Student: The target is the Carrier domain-containing protein from Saccharopolyspora, with this sequence: MTEDLESVLLALWRETLSHDDLDADSNFFVHGGHSLLGLVMLERVQELTGADLPLADLFECPTPARLGERVRAATADDPAPAPDSPC

The starting binder is a nanobody, numbered sequentially along its chain: QVQLVESGGGLVQAGASLRLSCAASGSISLFNRYTMGWYRQAPGKQRELVAAIRSSDGSTNYADSVKGRFTISRDRAKNMVYLQMNSLKPEDTAVYYCNFRISLYSVSLQSWGQGTQVTVSS

Predicted starting complex, target first:
Amino acid sequence: MTEDLESVLLALWRETLSHDDLDADSNFFVHGGHSLLGLVMLERVQELTGADLPLADLFECPTPARLGERVRAATADDPAPAPDSPC
Amino acid sequence: QVQLVESGGGLVQAGASLRLSCAASGSISLFNRYTMGWYRQAPGKQRELVAAIRSSDGSTNYADSVKGRFTISRDRAKNMVYLQMNSLKPEDTAVYYCNFRISLYSVSLQSWGQGTQVTVSS
Repeated sequence: MTEDLESVLLALWRETLSHDDLDADSNFFVHGGHSLLGLVMLERVQELTGADLPLADLFECPTPARLGERVRAATADDPAPAPDSPC
Repeated sequence: QVQLVESGGGLVQAGASLRLSCAASGSISLFNRYTMGWYRQAPGKQRELVAAIRSSDGSTNYADSVKGRFTISRDRAKNMVYLQMNSLKPEDTAVYYCNFRISLYSVSLQSWGQGTQVTVSS
């Protein structure tokens, strides 16, 4: 189930960073991301999934796999409270 | 995965109507922006678009050969897409496939159903 979400987020990583050689564990900020690019990417995440995530979530969960967990939690039918350290 | 299951196909006489249904499940609940639609493939022919509907605004697109006869619609709450097929012709005989697609921001994600046979006899 989460594999489709990870593939979508990885595609957004690659598009936003203009970098094809990335995987689901690639850190957004290590690979050339910064706050302005992060905000653009999170807006696209909101458009595709409905999850409205603050920039702080990207700093805490800076990979497609980790941010995917936040997106799933934000879009669940009965969202659980955020854990103390989700990533 | 987005999983798609078609139903509603069958054998009918020319001039009759059928309604196809497509139930989407699995990872579709994670996505807000996508296109769903119907394609068809007759024996010996390539698969062709019949009708599509965008999730965002419900806008539709139809093949010229079905305009005025077929109507695509959706039930967003149930993740269902329908194809109402009126004034059926023998030329409409094909396997009809439901399709789910995201093609934005260089994102590419696609799923197909198993297909449902529609046969229109003269």

Tutor: The structures and effects on binding all come from computation, and none is an experimental measurement.

Student: The first candidate changes S to R at position 27 and R to H at position 33, both in the binder's CDR1. What happens?

Tutor: Predicted binding is far weaker, so the starting design remains the template, the best design so far. There, S27 lies against the target's M1 and hydrogen-bonds to its D4, while R33 forms a salt bridge with the target's E47 and a backbone hydrogen bond with its L48. The candidate has no reliable pose. Arginine may be too bulky at 27, or histidine a poor fit at 33, but the effects cannot be separated.

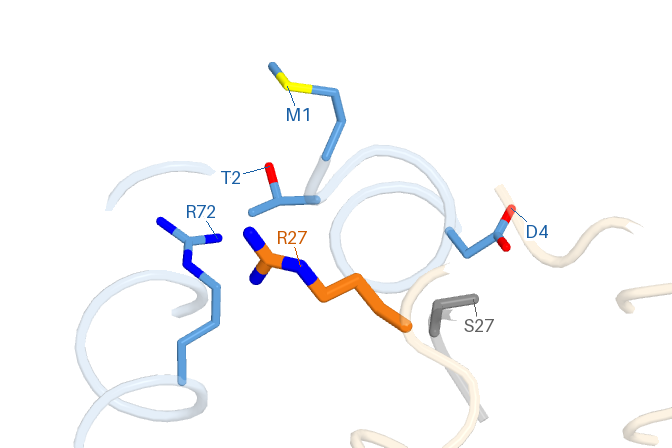
S to R at position 27 near the target's M1, T2, D4 and R72, with the old side chain gray, the new one orange and target residues blue. These views use one predicted model apiece and draw its polar contacts as dashes; a bond that most other predictions lack is treated as absent in the text.

Student: What about S to G at position 106, in CDR3?

Tutor: Predicted affinity is much lower, and the model cannot place the binder with confidence. The template's S106 touches the target's E15 and hydrogen-bonds to it. Glycine has no hydroxyl to offer that carboxylate and also loosens the backbone, either of which could explain the loss.

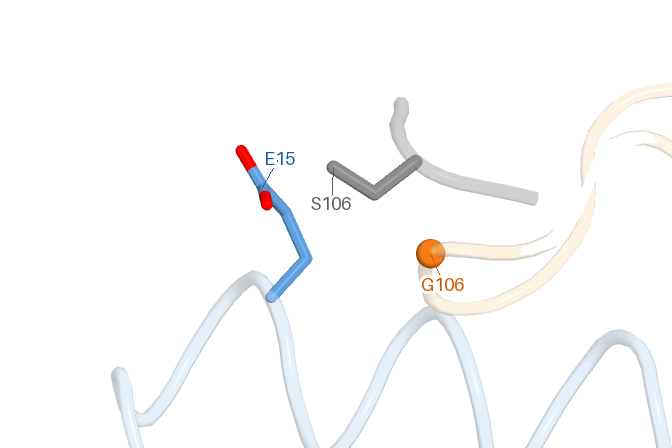
S to G at position 106, overlaid on the template's pose beside the target's E15.

Student: And L to Y at position 30 with F to Y at position 31?

Tutor: This candidate is predicted to bind better and becomes the template. At binder position 30, leucine touches the target's M1 and L5, whereas tyrosine touches L5 and R72. At 31, tyrosine keeps phenylalanine's contacts with the target's D4 and V8 and adds hydrogen bonds to D4 and the backbone of L5. The binder's V2 and S27 give up some contact with the start of the target chain. Adding a hydroxyl while keeping the ring plausibly suits this partly polar patch, though neither substitution can be credited alone.

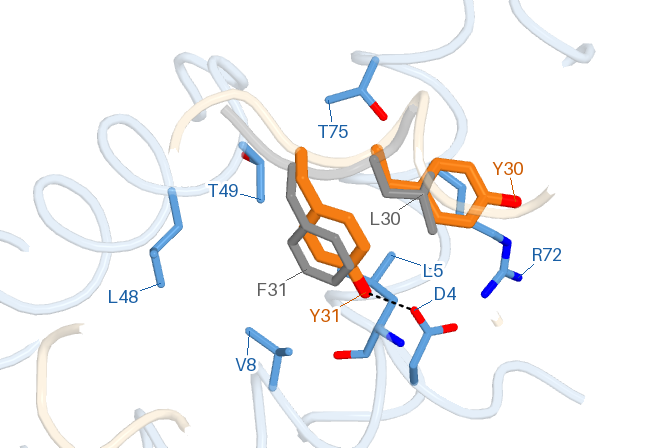
L to Y at position 30 and F to Y at position 31, with target residues including D4, L5, V8 and R72.

Student: How does Y to N at position 105 fare?

Tutor: It underperforms in silico. The template's Y105, in CDR3, rests against the target's L12, R44 and L48 and hydrogen-bonds to its E47. Asparagine trades all that for contact and a hydrogen bond with the target's E15. That bond apparently cannot replace the ring's broad coverage.

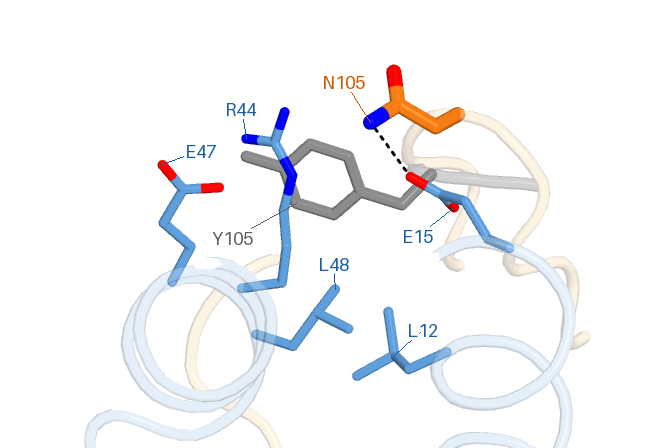
Y to N at position 105 among the target's L12, E15, R44, E47 and L48.

Student: Suppose we change Y to Q at position 30 and L to R at position 109.

Tutor: The result is far weaker predicted binding, with no dependable pose. In the template, Y30 covers the target's L5 and R72, and L109 in CDR3 sits against the target's D4. Arginine beside an aspartate sounds attractive, but nearby opposite charges do not guarantee a salt bridge. Losing the ring, the leucine or both could be responsible.

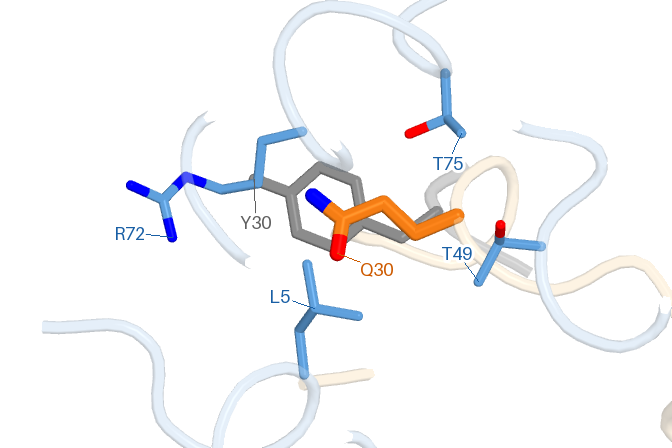
Y to Q at position 30, overlaid on the template's pose near the target's L5, T49, R72 and T75.

Student: What do Y to K at position 31 and L to K at position 109 do?

Tutor: Predicted affinity is again much lower, and the binder's placement is uncertain. Lysine cannot reproduce the flat ring that Y31 sets against the target's D4 and V8, and the leucine beside D4 goes too. Both candidates with a positive charge at binder position 109 fare badly, but each also replaces a tyrosine, so the charge is only a suspect.

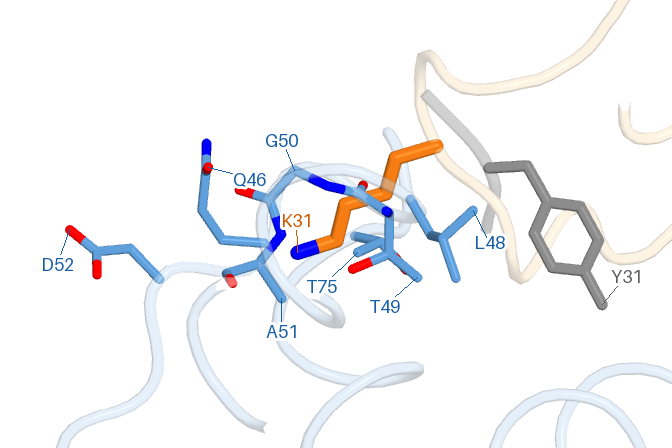
Y to K at position 31, overlaid on the template's pose, with target residues including L48, T49, G50 and T75.

Student: What about R to L at position 33?

Tutor: Predicted binding is stronger, and L33 is carried forward. In the current template, R33 no longer shows its salt bridge and makes only the backbone hydrogen bond with the target's L48. Leucine keeps that bond and nestles against the target's E47 and L48, while the binder's N32 gains a hydrogen bond to the backbone of E47. A compact nonpolar side chain seems to suit this helix end better than a long, charged one with no partner.

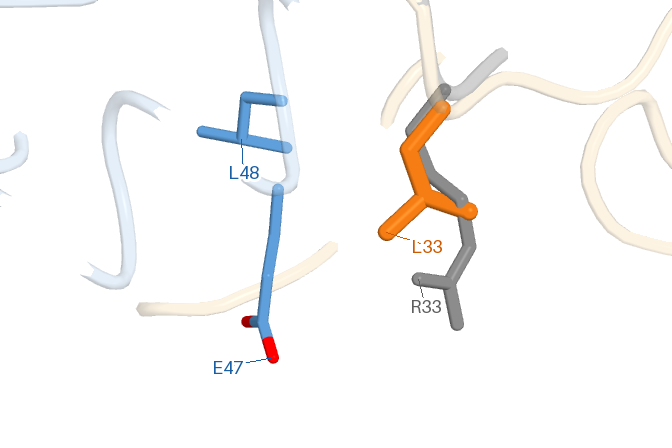
R to L at position 33 beside the target's E47 and L48.

Student: Does S to R at position 29 make a difference?

Tutor: Predicted affinity is essentially unchanged, so the template stays. The binder's S29 only grazes the target's T75 and D77, and arginine just brushes T75. This CDR1 position appears to lie at the rim, where a large side chain has room but gains little.

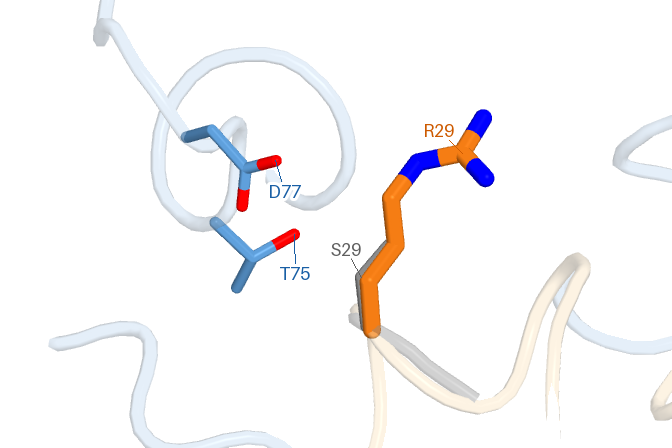
S to R at position 29 near the target's T75 and D77.

Student: And S to G at position 29 together with Y to L at position 105?

Tutor: That candidate is predicted to bind far worse. G29 remains marginal, near the target's T75. L105 touches the target's E15 and R44, but loses tyrosine's contacts with L12 and L48 and its hydrogen bond to E47. The binder's N32 and L33 also lose contacts with E47, and its S106 fits less closely against E15. The contacts point toward position 105, although glycine could also unsettle CDR1.

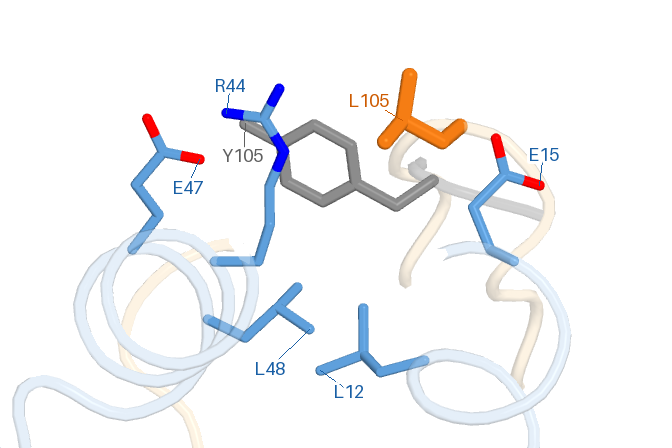
Y to L at position 105, with the target's L12, E15, R44, E47 and L48.

Student: Next is Y to L at position 30 with L to G at position 33.

Tutor: It underperforms by a wide margin in silico. L30 still reaches the target's L5 and R72. G33 keeps the backbone bond to the target's L48 but has no side chain to lay against E47 and L48. The binder's Q1 and N32 lose hydrogen bonds, while its Y105 and S106 gain some contact. Lost packing and extra flexibility at 33 are a plausible cause, but the smaller side chain at 30 may contribute.

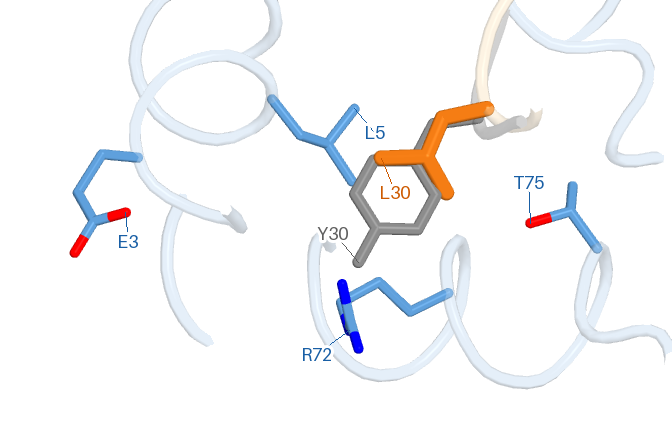
Y to L at position 30 near the target's E3, L5, R72 and T75.

Student: How about L to I at position 33 and Y to P at position 105?

Tutor: Predicted binding is much weaker. I33 keeps the backbone bond with the target's L48 and the contact with E47, but no longer rests against L48, and the binder's N32 loses its bond to E47. P105 only skims the target's E15 and R44. Proline removes most of tyrosine's surface and constrains the loop, which probably matters, though isoleucine's different branching may cost something too.

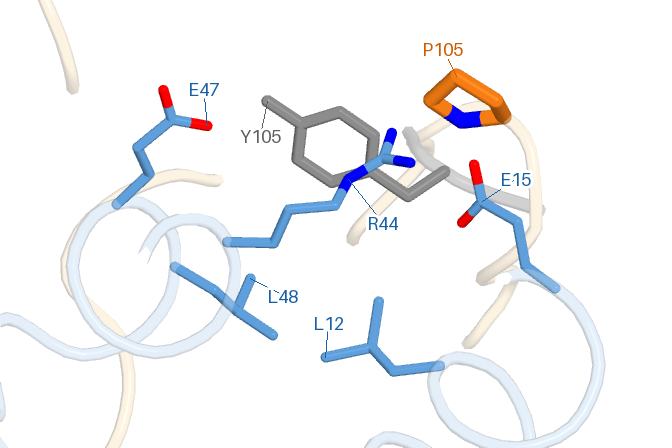
Y to P at position 105, shown with the target's L12, E15, R44, E47 and L48.

Student: What does Y to S at position 105 do alone?

Tutor: Predicted affinity is lower. Serine hydrogen-bonds to the target's E15 and R44 in place of tyrosine's contacts with L12, R44, E47 and L48. Nearby, the binder's S106 and V107 gain contacts, while its N32, L33 and L109 lose some. As with asparagine, a small polar residue finds partners but seems unable to make up for the ring.

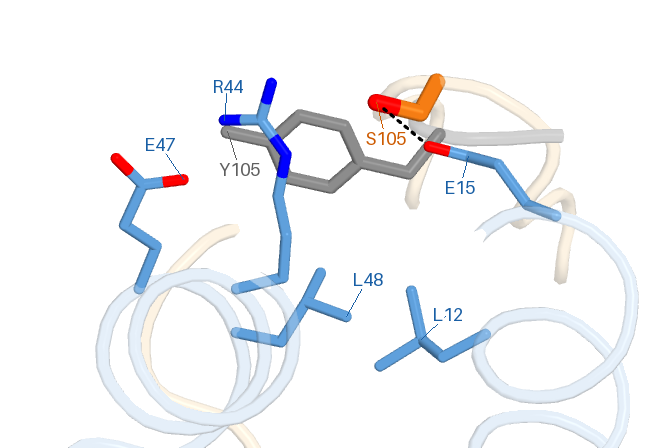
Y to S at position 105 amid the target's L12, E15, R44, E47 and L48.

Student: And Y to N at position 31?

Tutor: The candidate is predicted to bind far worse, and no trustworthy pose emerges. The template's Y31 lies against the target's L5 and V8 and hydrogen-bonds to D4 and the L5 backbone. Asparagine can form hydrogen bonds too, so the likely missing ingredients are the ring's reach and nonpolar surface.

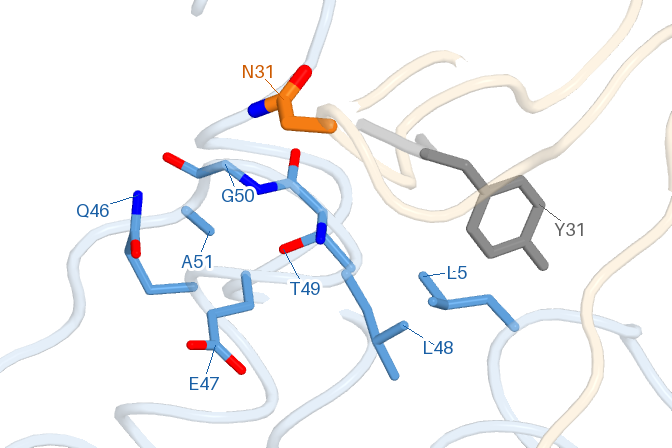
Y to N at position 31, overlaid on the template's pose, with target residues including L5, E47, L48 and T49.

Student: What about R to S at position 101?

Tutor: Predicted binding is about the same, and the template keeps R101. Neither side chain makes lasting contact with the target, so belonging to CDR3 does not by itself make a residue part of the interface.

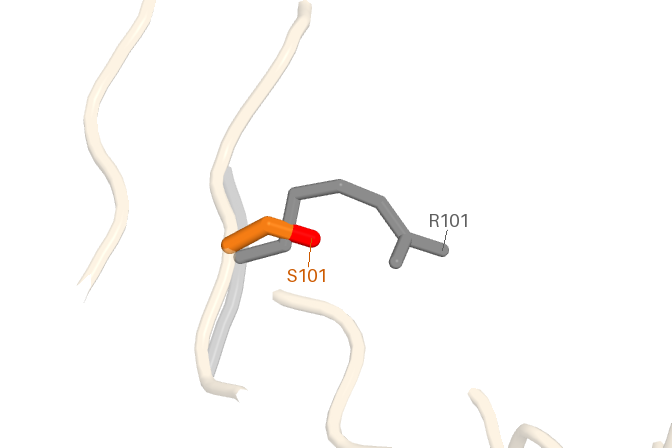
R to S at position 101, with no target residue close enough to be drawn.

Student: How does Y to A at position 31 turn out?

Tutor: Predicted affinity is far lower, with no settled pose. Alanine is nonpolar, but presumably too short to cover the target's L5 and V8, and it lacks the hydroxyl. Together with asparagine, it suggests that binder position 31 needs a large ring.

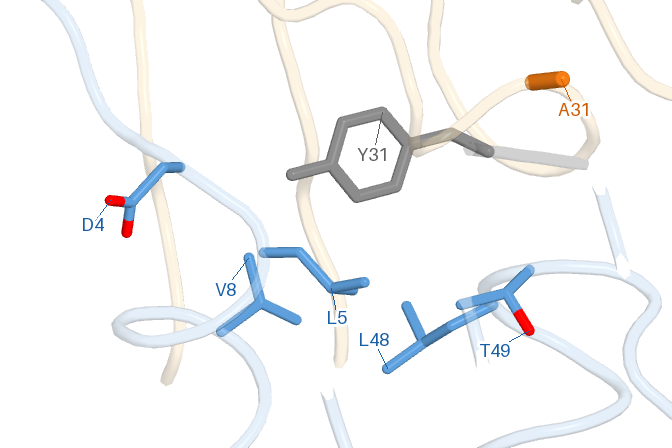
Y to A at position 31 near the target's D4, L5, V8, L48 and T49.

Student: And N to K at position 32 with L to Y at position 104?

Tutor: This candidate outperforms the template in silico and replaces it. K32 keeps the backbone bond to the target's L48 and the contacts with T49 and G50, but loses asparagine's bond to the E47 backbone. In CDR3, L104 touches only the target's L48, whereas Y104 spans R44, E47 and L48 and hydrogen-bonds to E47.

The binder's Y105 gives up the target's L12 and its own bond to E47, and now touches E15. The binder's S106 gains a bond to the target's A11 backbone and its V107 reaches L48, while its L33 loses contact with E47. Wider coverage by Y104 is a plausible explanation, but neither substitution is tested alone.

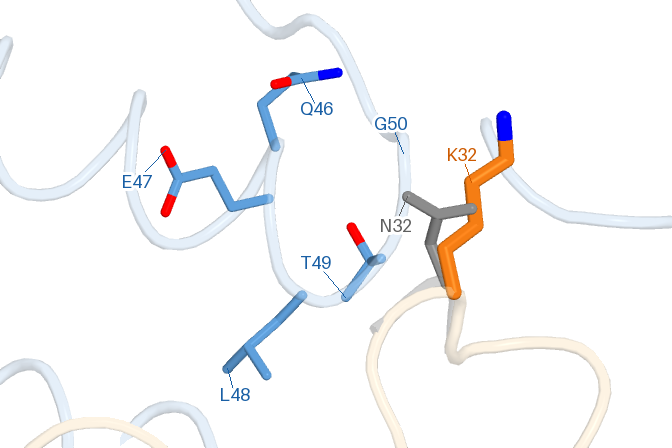
N to K at position 32 beside the target's Q46, E47, L48, T49 and G50.

Student: Which design is best overall?

Tutor: That last candidate, which carries Y30, Y31, K32, L33 and Y104. Its modelled interface is confident, and its predicted binding is far stronger than the starting design's. Its sequence is: QVQLVESGGGLVQAGASLRLSCAASGSISYYKLYTMGWYRQAPGKQRELVAAIRSSDGSTNYADSVKGRFTISRDRAKNMVYLQMNSLKPEDTAVYYCNFRISYYSVSLQSWGQGTQVTVSS

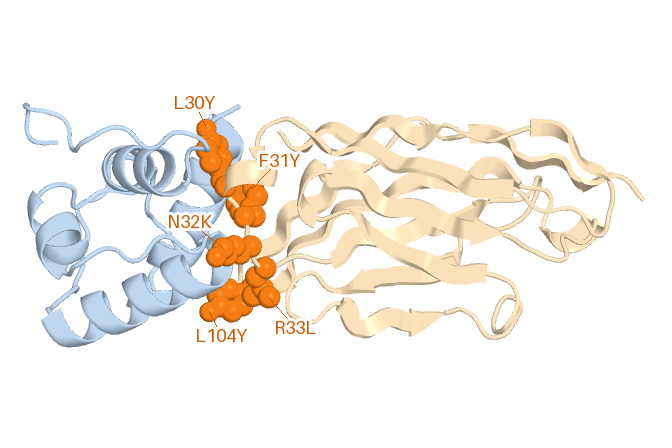
The final complex, with the target pale blue, the binder pale orange and the side chains that differ from the start as orange spheres.

Student: So what does this target want from a binder?

Tutor: The predictions favor aromatic rings that combine packing with hydrogen bonding. In CDR1, that means tyrosine at 31 against the target's D4, L5 and V8. They also favor leucine at 33 beside the target's L48, which the binder's backbone at 32 and 33 holds through hydrogen bonds. In CDR3, they favor tyrosine at 105 by the target's R44 and serine at 106 for its E15. The binder's V107 covers the target's V8, A11, L12 and L48, but is never varied.

The binder's Y30, K32 and Y104 belong to improved pairs, so their individual worth is less certain, while its positions 29 and 101 look tolerant of the single substitutions tried. The predictions argue against small side chains at binder positions 31 and 105 and against glycine at 106, and they give no support to adding positive charge at 27, 31 or 109 merely because the target's D4 is near.